# Nanobody recognition of a Streptomyces helicase associated domain

The target was a helicase associated domain-containing protein from Streptomyces, possibly a single domain of it.

Target sequence: MGSAPTSQSRRRRQEPGPQQRRDGDGGGTAAGPRRQRPGRLSSAVGERHARSWAADHGHLCPPIKIVRDGFPLGKWLDSQRQLAKKRTSPSPTQQVLATIDPWWNPPWPILWQRAYHHAHTHPRHPVARQWLHNQQRGWPLLHPHQQHLLTTASLLSM

Starting nanobody, numbered sequentially rather than by an antibody scheme: QVQLQESGGGVVGPGGSLRLACAFSGRTKSILASAWFRQTPGEERDFVAAILWFPDITSYGDFVEGRFTITRDNAKNTVNLQMNFLKPEDTADYYCAASRFTAVIVGSQYWGQGTQVTVSS

Backbone model:
Amino acid sequence: MGSAPTSQSRRRRQEPGPQQRRDGDGGGTAAGPRRQRPGRLSSAVGERHARSWAADHGHLCPPIKIVRDGFPLGKWLDSQRQLAKKRTSPSPTQQVLATIDPWWNPPWPILWQRAYHHAHTHPRHPVARQWLHNQQRGWPLLHPHQQHLLTTASLLSM
Amino acid sequence: QVQLQESGGGVVGPGGSLRLACAFSGRTKSILASAWFRQTPGEERDFVAAILWFPDITSYGDFVEGRFTITRDNAKNTVNLQMNFLKPEDTADYYCAASRFTAVIVGSQYWGQGTQVTVSS
């Protein structure tokens, strides 16, 4: 059973084969609140738009107002984060999201992660420059993984 | 520039094991995540495994079924893929990829040249 799914590929280029998930078991799936699943088709649509957005932008933390081909992707991702707060293990959809972007639901405020991605993408924007300055001033208070993200993006490293 | 070089491919019988390595060189400070993909002729590339470089969060394609393990060796600046219980369906070119962004499976930035794995009876 091999390998197949997904996007176009070149031998030297990445066009990975994303996986789509479908859960039909009556108990629901992952550790979430059992029995949920009328939104399984909606989840598959959201997963598809999330993959597309991440392919274009490199992450799954769009502004909350982002709509993609009529799908309210920003709000949908935030609803998944709210659901994740109520679970001890990720749902199948949340596993897909984490596979796409391990920082889709970070342990710090999502607004910080959105600001990080904005600064990473638009480092010369005045708002991004001020935000980065503030991160440098508050460096010791940042989570170690926040420090790592800023350093590896070359935003505050030498 | 970041350069990626795969090694460890080869020919093995069904049920056998291989260990692939991806060595990174160049300006690797900006890399957040690495991944392995595979491709057979005439098919699209398929996601095999990914690892976020800190704190080493991993994920796998469904077909892996627990048979492969991705790891990172920071001292050697490598990412490795241990492949066990290989099947003929695992025959493919295997590519290492790396990204400056956290989403590596859908938008990688750098690719290696590939290493062939052949599982034949």

All structures and outcomes here were computed, and none was tested experimentally.

## p.Leu32Lys and p.Ile105Tyr

In the nanobody, Leu32 of CDR1 grazed target Tyr116 and Thr152, and Ile105 of CDR3 rested on target Thr99. Replacing them with lysine and tyrosine was predicted to diminish binding greatly. No reliable pose emerged, so neither the added charge nor the bulky ring could be singled out.

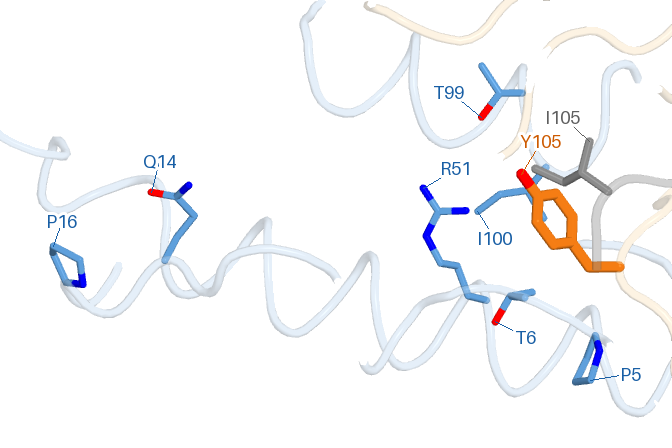
The p.Ile105Tyr site near target Thr99 and Ile100, with the old side chain gray, the new one orange and target residues blue. These views use one predicted model apiece and draw its polar contacts as dashes; the text goes by what most predictions agree on, which may be fewer bonds.

## p.Pro55Leu and p.Val106Ile

Pro55 of CDR2 lay against target Trp103, and Val106 of CDR3 against target Arg51, Ala54 and Ala55. With leucine and isoleucine there, predicted binding was essentially unchanged. In a shifted pose, Leu55 additionally reached target His145, while Ile106 traded target Ala54 for Ile100. These nonpolar exchanges seemed tolerated, but the starting sequence remained the working design.

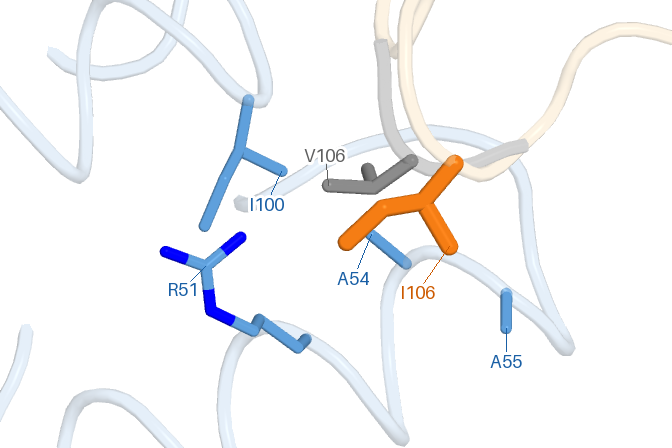
The p.Val106Ile site with target Arg51, Ala54, Ala55 and Ile100, the old binder superimposed on the new pose.

## p.Val106Ile and p.Ser108Leu

The same mutation of Val106, beside target Arg51, was paired with leucine at CDR3 Ser108, which had no lasting target contact. This variant was expected to be a much weaker binder and could not be placed with confidence. Since Ile106 had been tolerated before, suspicion fell on Leu108, although it was not tested alone.

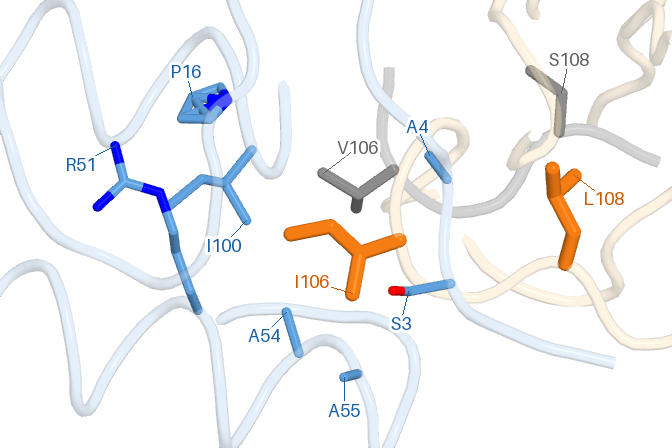
The p.Val106Ile and p.Ser108Leu sites with target Arg51, Ala54, Ala55 and Ile100.

## p.Ser30Asn and p.Arg100Lys

Ser30 of CDR1 made no consistent contact, and Arg100 of CDR3 only brushed target His120. The two mutations were predicted to strengthen binding, and this variant became the working design. The pose moved and Asn30 formed a hydrogen bond to target Ser154, while Lys100 remained marginal. The longer reach of the amide may have helped, but its effect was not separated from that of the lysine.

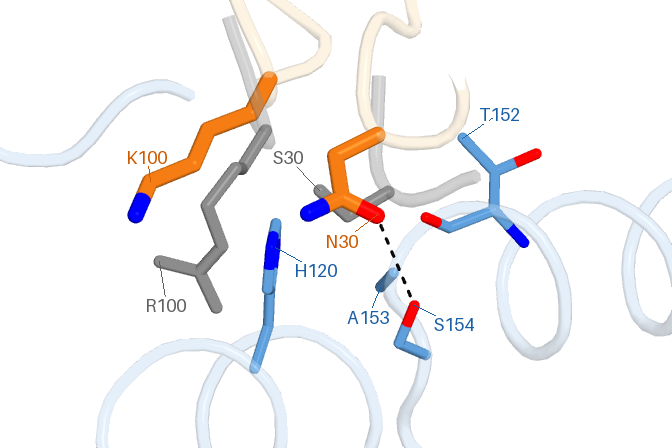
The p.Ser30Asn and p.Arg100Lys sites with target His120 and Ser154.

## p.Ile57Phe and p.Val106Glu

Ile57 of CDR2 sat on target Pro102, and Val106 on target Arg51, Ala54 and Ala55. Introducing phenylalanine and glutamate left predicted binding about level, and neither was kept. Both retained the old contacts, and Glu106 formed no salt bridge. As the pose shifted, gains at binder Phe54 and Val104 perhaps offset losses at binder Thr102 and Ala103.

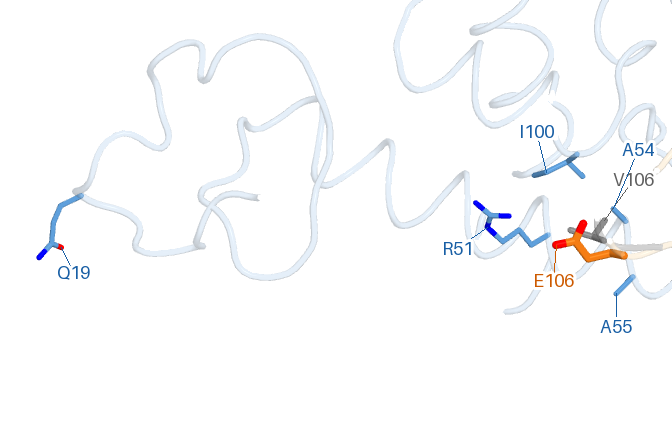
The p.Val106Glu site with target Arg51, Ala54 and Ala55.

## p.Arg27Met and p.Ser59Asp

Arg27 of CDR1 had no stable partner on the target, and Ser59 of CDR2 skimmed target Thr99. These mutations were predicted to weaken binding severely. No dependable pose was found, and the sparse original contacts did not explain the loss.

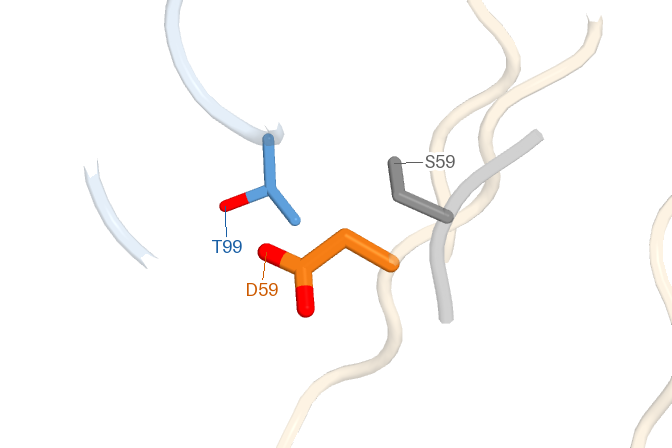
The p.Ser59Asp site with target Thr99.

## p.Ile57Phe and p.Gly107Asn

Phenylalanine again replaced Ile57 over target Pro102, now with asparagine at CDR3 Gly107, which had made no steady contact. The pair was predicted to boost binding substantially and entered the working design.

Phe57 stayed on Pro102, while Asn107 hydrogen-bonded to the backbone of target Ala55 and packed against target Ala55 and Gly58. In the adjusted pose, binder Asn30 and Leu32 left their former partners for target His120, and binder Phe54 gained a backbone hydrogen bond to target Trp103. Asn107 was the likelier contributor, since Phe57 had brought no net gain alongside Glu106. Small target residues leave their backbone accessible, which plausibly suited a short amide.

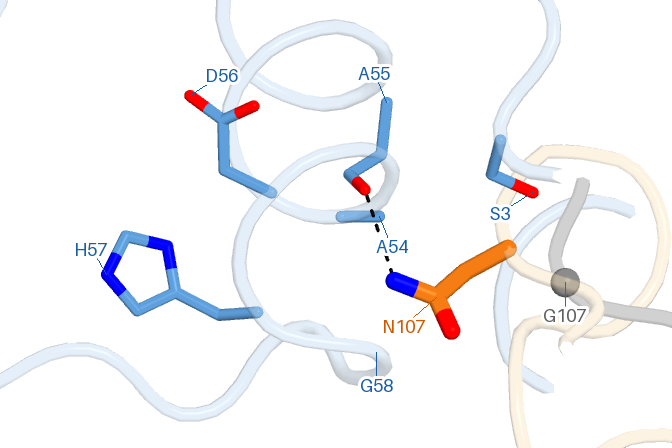
The p.Gly107Asn site with target Ala55, Asp56, His57 and Gly58.

## p.Val104Ile and p.Ile105Val

In CDR3, Val104 lightly touched target Ile100, and Ile105 leaned on target Thr99. Swapping the two gave what was expected to be a far weaker binder. Ile104 gained nothing, and the shorter Val105 scarcely reached Thr99. Binder Thr102 also lost its packing on target His117, as did binder Asn107 on target Ala55, suggesting that even conservative changes could unseat this loop.

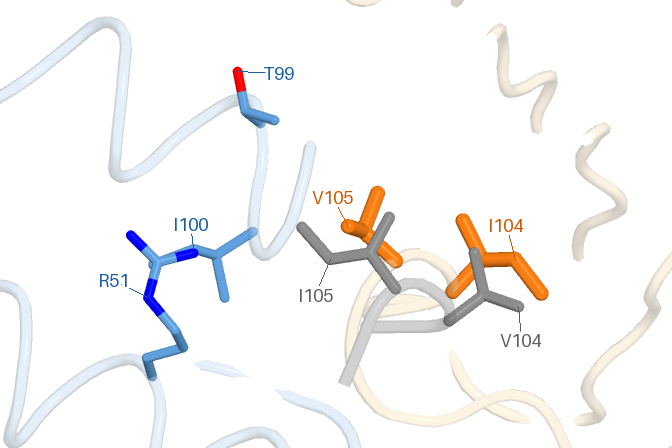
The p.Val104Ile and p.Ile105Val sites with target Thr99 and Ile100.

## p.Phe54Ile and p.Ala103Ser

Phe54 of CDR2 packed among target Trp103, His145, His148 and Leu149. Ala103 of CDR3 touched target Gly58 and Ile100 and shared a main-chain hydrogen bond with Gly58. The mutations were predicted to diminish binding sharply.

Ile54 no longer packed on Trp103 or His145. Ser103 added hydrogen bonds to the backbone of Gly58 and Ile100 but gave up packing on Ile100, and CDR1 lost its hold on target His120. The new polar bonds apparently could not make up for these losses, perhaps because a buried hydroxyl must first shed water.

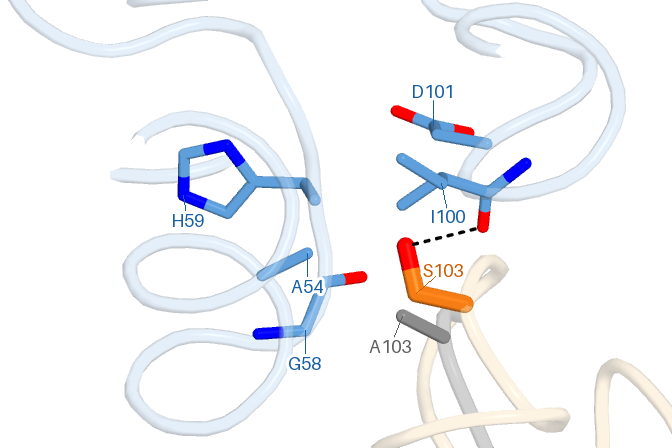
The p.Ala103Ser site with target Gly58 and Ile100.

## p.Leu52Gly and p.Phe101Leu

Leu52 of CDR2 covered target Pro102, while Phe101 of CDR3 spanned target His57, Gly58 and Thr121. Trimming both was predicted to weaken binding markedly. Gly52 made no steady contact, and Leu101 retained only Gly58. Loss of nonpolar surface in both loops was the likely cause.

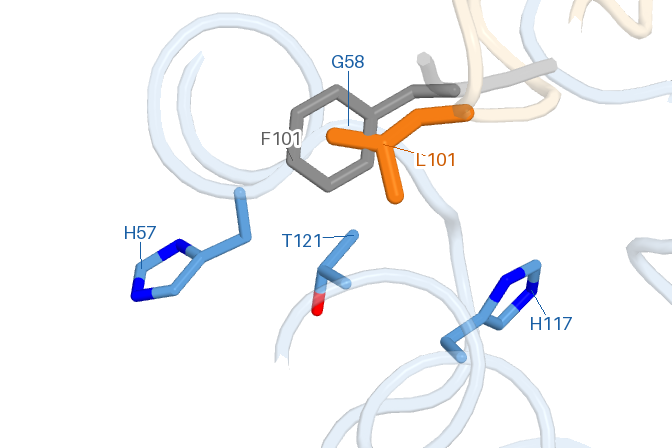
The p.Phe101Leu site with target His57, Gly58 and Thr121.

## p.Phe54Met and p.Phe101Met

Methionine replaced both Phe54, in the target's Trp103 and histidine cluster, and Phe101, beside target His57, Gly58 and Thr121. The variant was expected to be a weaker binder. Met54 lost target Leu149 and the backbone hydrogen bond to Trp103, and Met101 kept only Gly58. Flexible chains seemed poor substitutes for flat rings, despite being hydrophobic.

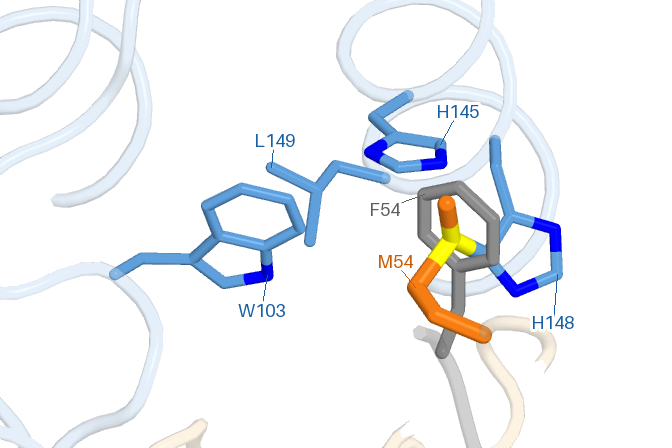
The p.Phe54Met site with target Trp103, His145, His148 and Leu149.

## p.Phe54Trp, p.Ser59Asn and p.Val106Tyr

This variant altered Phe54 in the same target cluster, Ser59 at the edge of target Thr99, and Val106 on the target helix bearing Arg51. Together the mutations were predicted to diminish binding. Trp54 held target His145 and His148 but lost Trp103 and Leu149, and Asn59 remained peripheral. Tyr106 hydrogen-bonded to Arg51 and exchanged target Ala54 for Ile100. The larger ring at position 54 may have fitted poorly, though the three effects were inseparable.

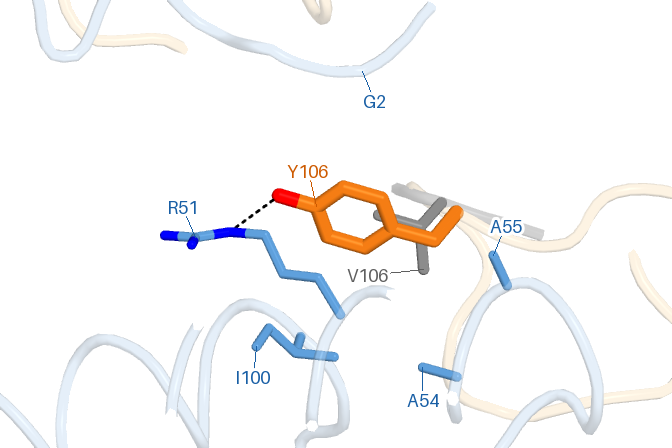
The p.Val106Tyr site with target Arg51, Ala54, Ala55 and Ile100.

## p.Val106Ile and p.Asn107Tyr

Val106 lay on target Arg51, Ala54 and Ala55, and Asn107 bonded to the backbone of that Ala55. With isoleucine and tyrosine, the nanobody was expected to be a much weaker binder. Ile106 preserved its contacts, whereas Tyr107 spread across target Ala55 through Gly58 without the hydrogen bond. The pose moved, and binder Asn30 and Phe54 lost their backbone hydrogen bonds too. A specific polar anchor appeared to matter more than broad coverage.

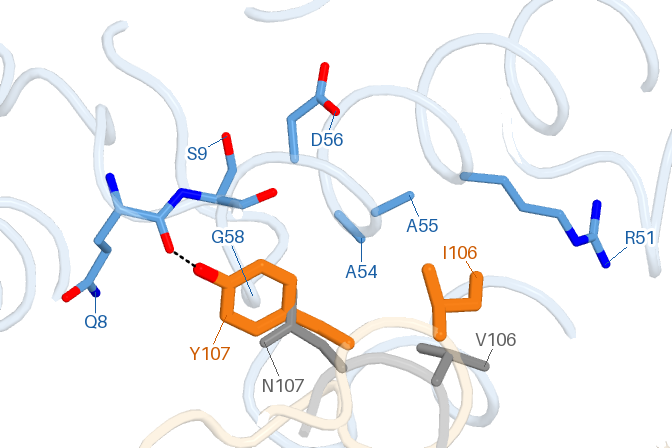
The p.Val106Ile and p.Asn107Tyr sites with target Arg51, Ala55, Asp56 and Gly58.

## p.Ala103Phe and p.Asn107Phe

Binder Ala103 and Asn107 both sat against target Gly58, and each hydrogen-bonded to the target backbone. Phenylalanine at both was predicted to weaken binding drastically, and no credible pose resulted. The rings may have crowded this close approach, and Phe107 had no amide to offer.

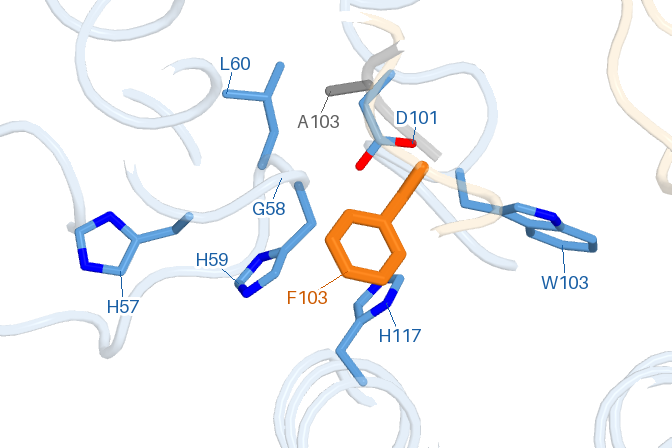
The p.Ala103Phe site with target Gly58, Asp101 and Trp103, the variant superimposed on the earlier design's pose.

## p.Ala33Gly, p.Val106Glu and p.Ser108Pro

Neither Ala33 of CDR1 nor Ser108 of CDR3 had a persistent target contact, while Val106 rested on target Arg51, Ala54 and Ala55. The three mutations were predicted to boost binding and were carried forward.

Glu106 kept that packing and now formed a salt bridge with Arg51. As the pose shifted, binder Pro55 gained target Pro102, and binder Phe57 took over target Thr99 from binder Ile105. Gly33 and Pro108 still made no steady contact. Because Glu106 had earlier given neither a bridge nor a net gain, its value probably depended on the surrounding loop, perhaps shaped by Asn107 or Pro108.

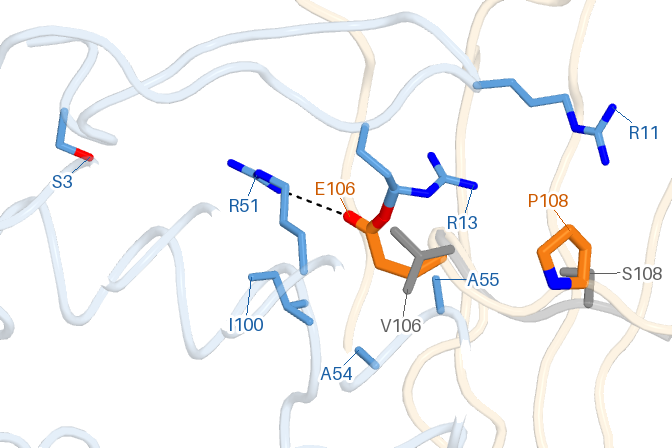
The p.Val106Glu and p.Ser108Pro sites with target Arg51, Ala54 and Ala55.

## The resulting design and the target's preferences

The last variant was the best overall, with a confidently modelled interface, and was expected to be a far stronger binder than the start. It carried p.Ser30Asn, p.Ala33Gly, p.Ile57Phe, p.Arg100Lys, p.Val106Glu, p.Gly107Asn and p.Ser108Pro.

Final sequence: QVQLQESGGGVVGPGGSLRLACAFSGRTKNILGSAWFRQTPGEERDFVAAILWFPDFTSYGDFVEGRFTITRDNAKNTVNLQMNFLKPEDTADYYCAASKFTAVIENPQYWGQGTQVTVSS

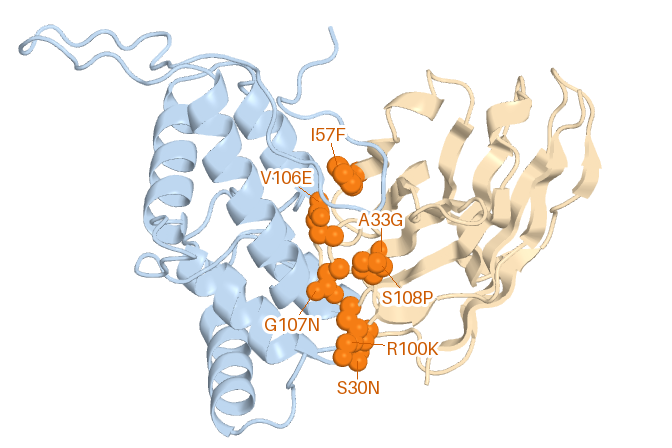
The final complex, with the target pale blue, the binder pale orange and side chains differing from the start as orange spheres.

The predictions favored a CDR3 lying close against the target backbone. Binder Thr102 and a small Ala103 made main-chain hydrogen bonds with target Gly58, flanked by an aromatic Phe101 and an Asn107 amide bonded to target Ala55. Binder position 106 accepted several side chains, with glutamate favored where it could pair with target Arg51.

In CDR2, the predictions favored Phe54 among target Trp103, His145, His148 and Leu149, with nonpolar Leu52, Pro55 and Phe57 around target Pro102. Binder Asn30, Leu32 and Lys100 completed the interface at target His120.

Although mutations were always tested in combination, the predictions argued against replacing binder Phe54 or Phe101, stripping the side chain from Leu52, making position 103 polar or bulky, placing a ring at 107, or disturbing Val104 and Ile105.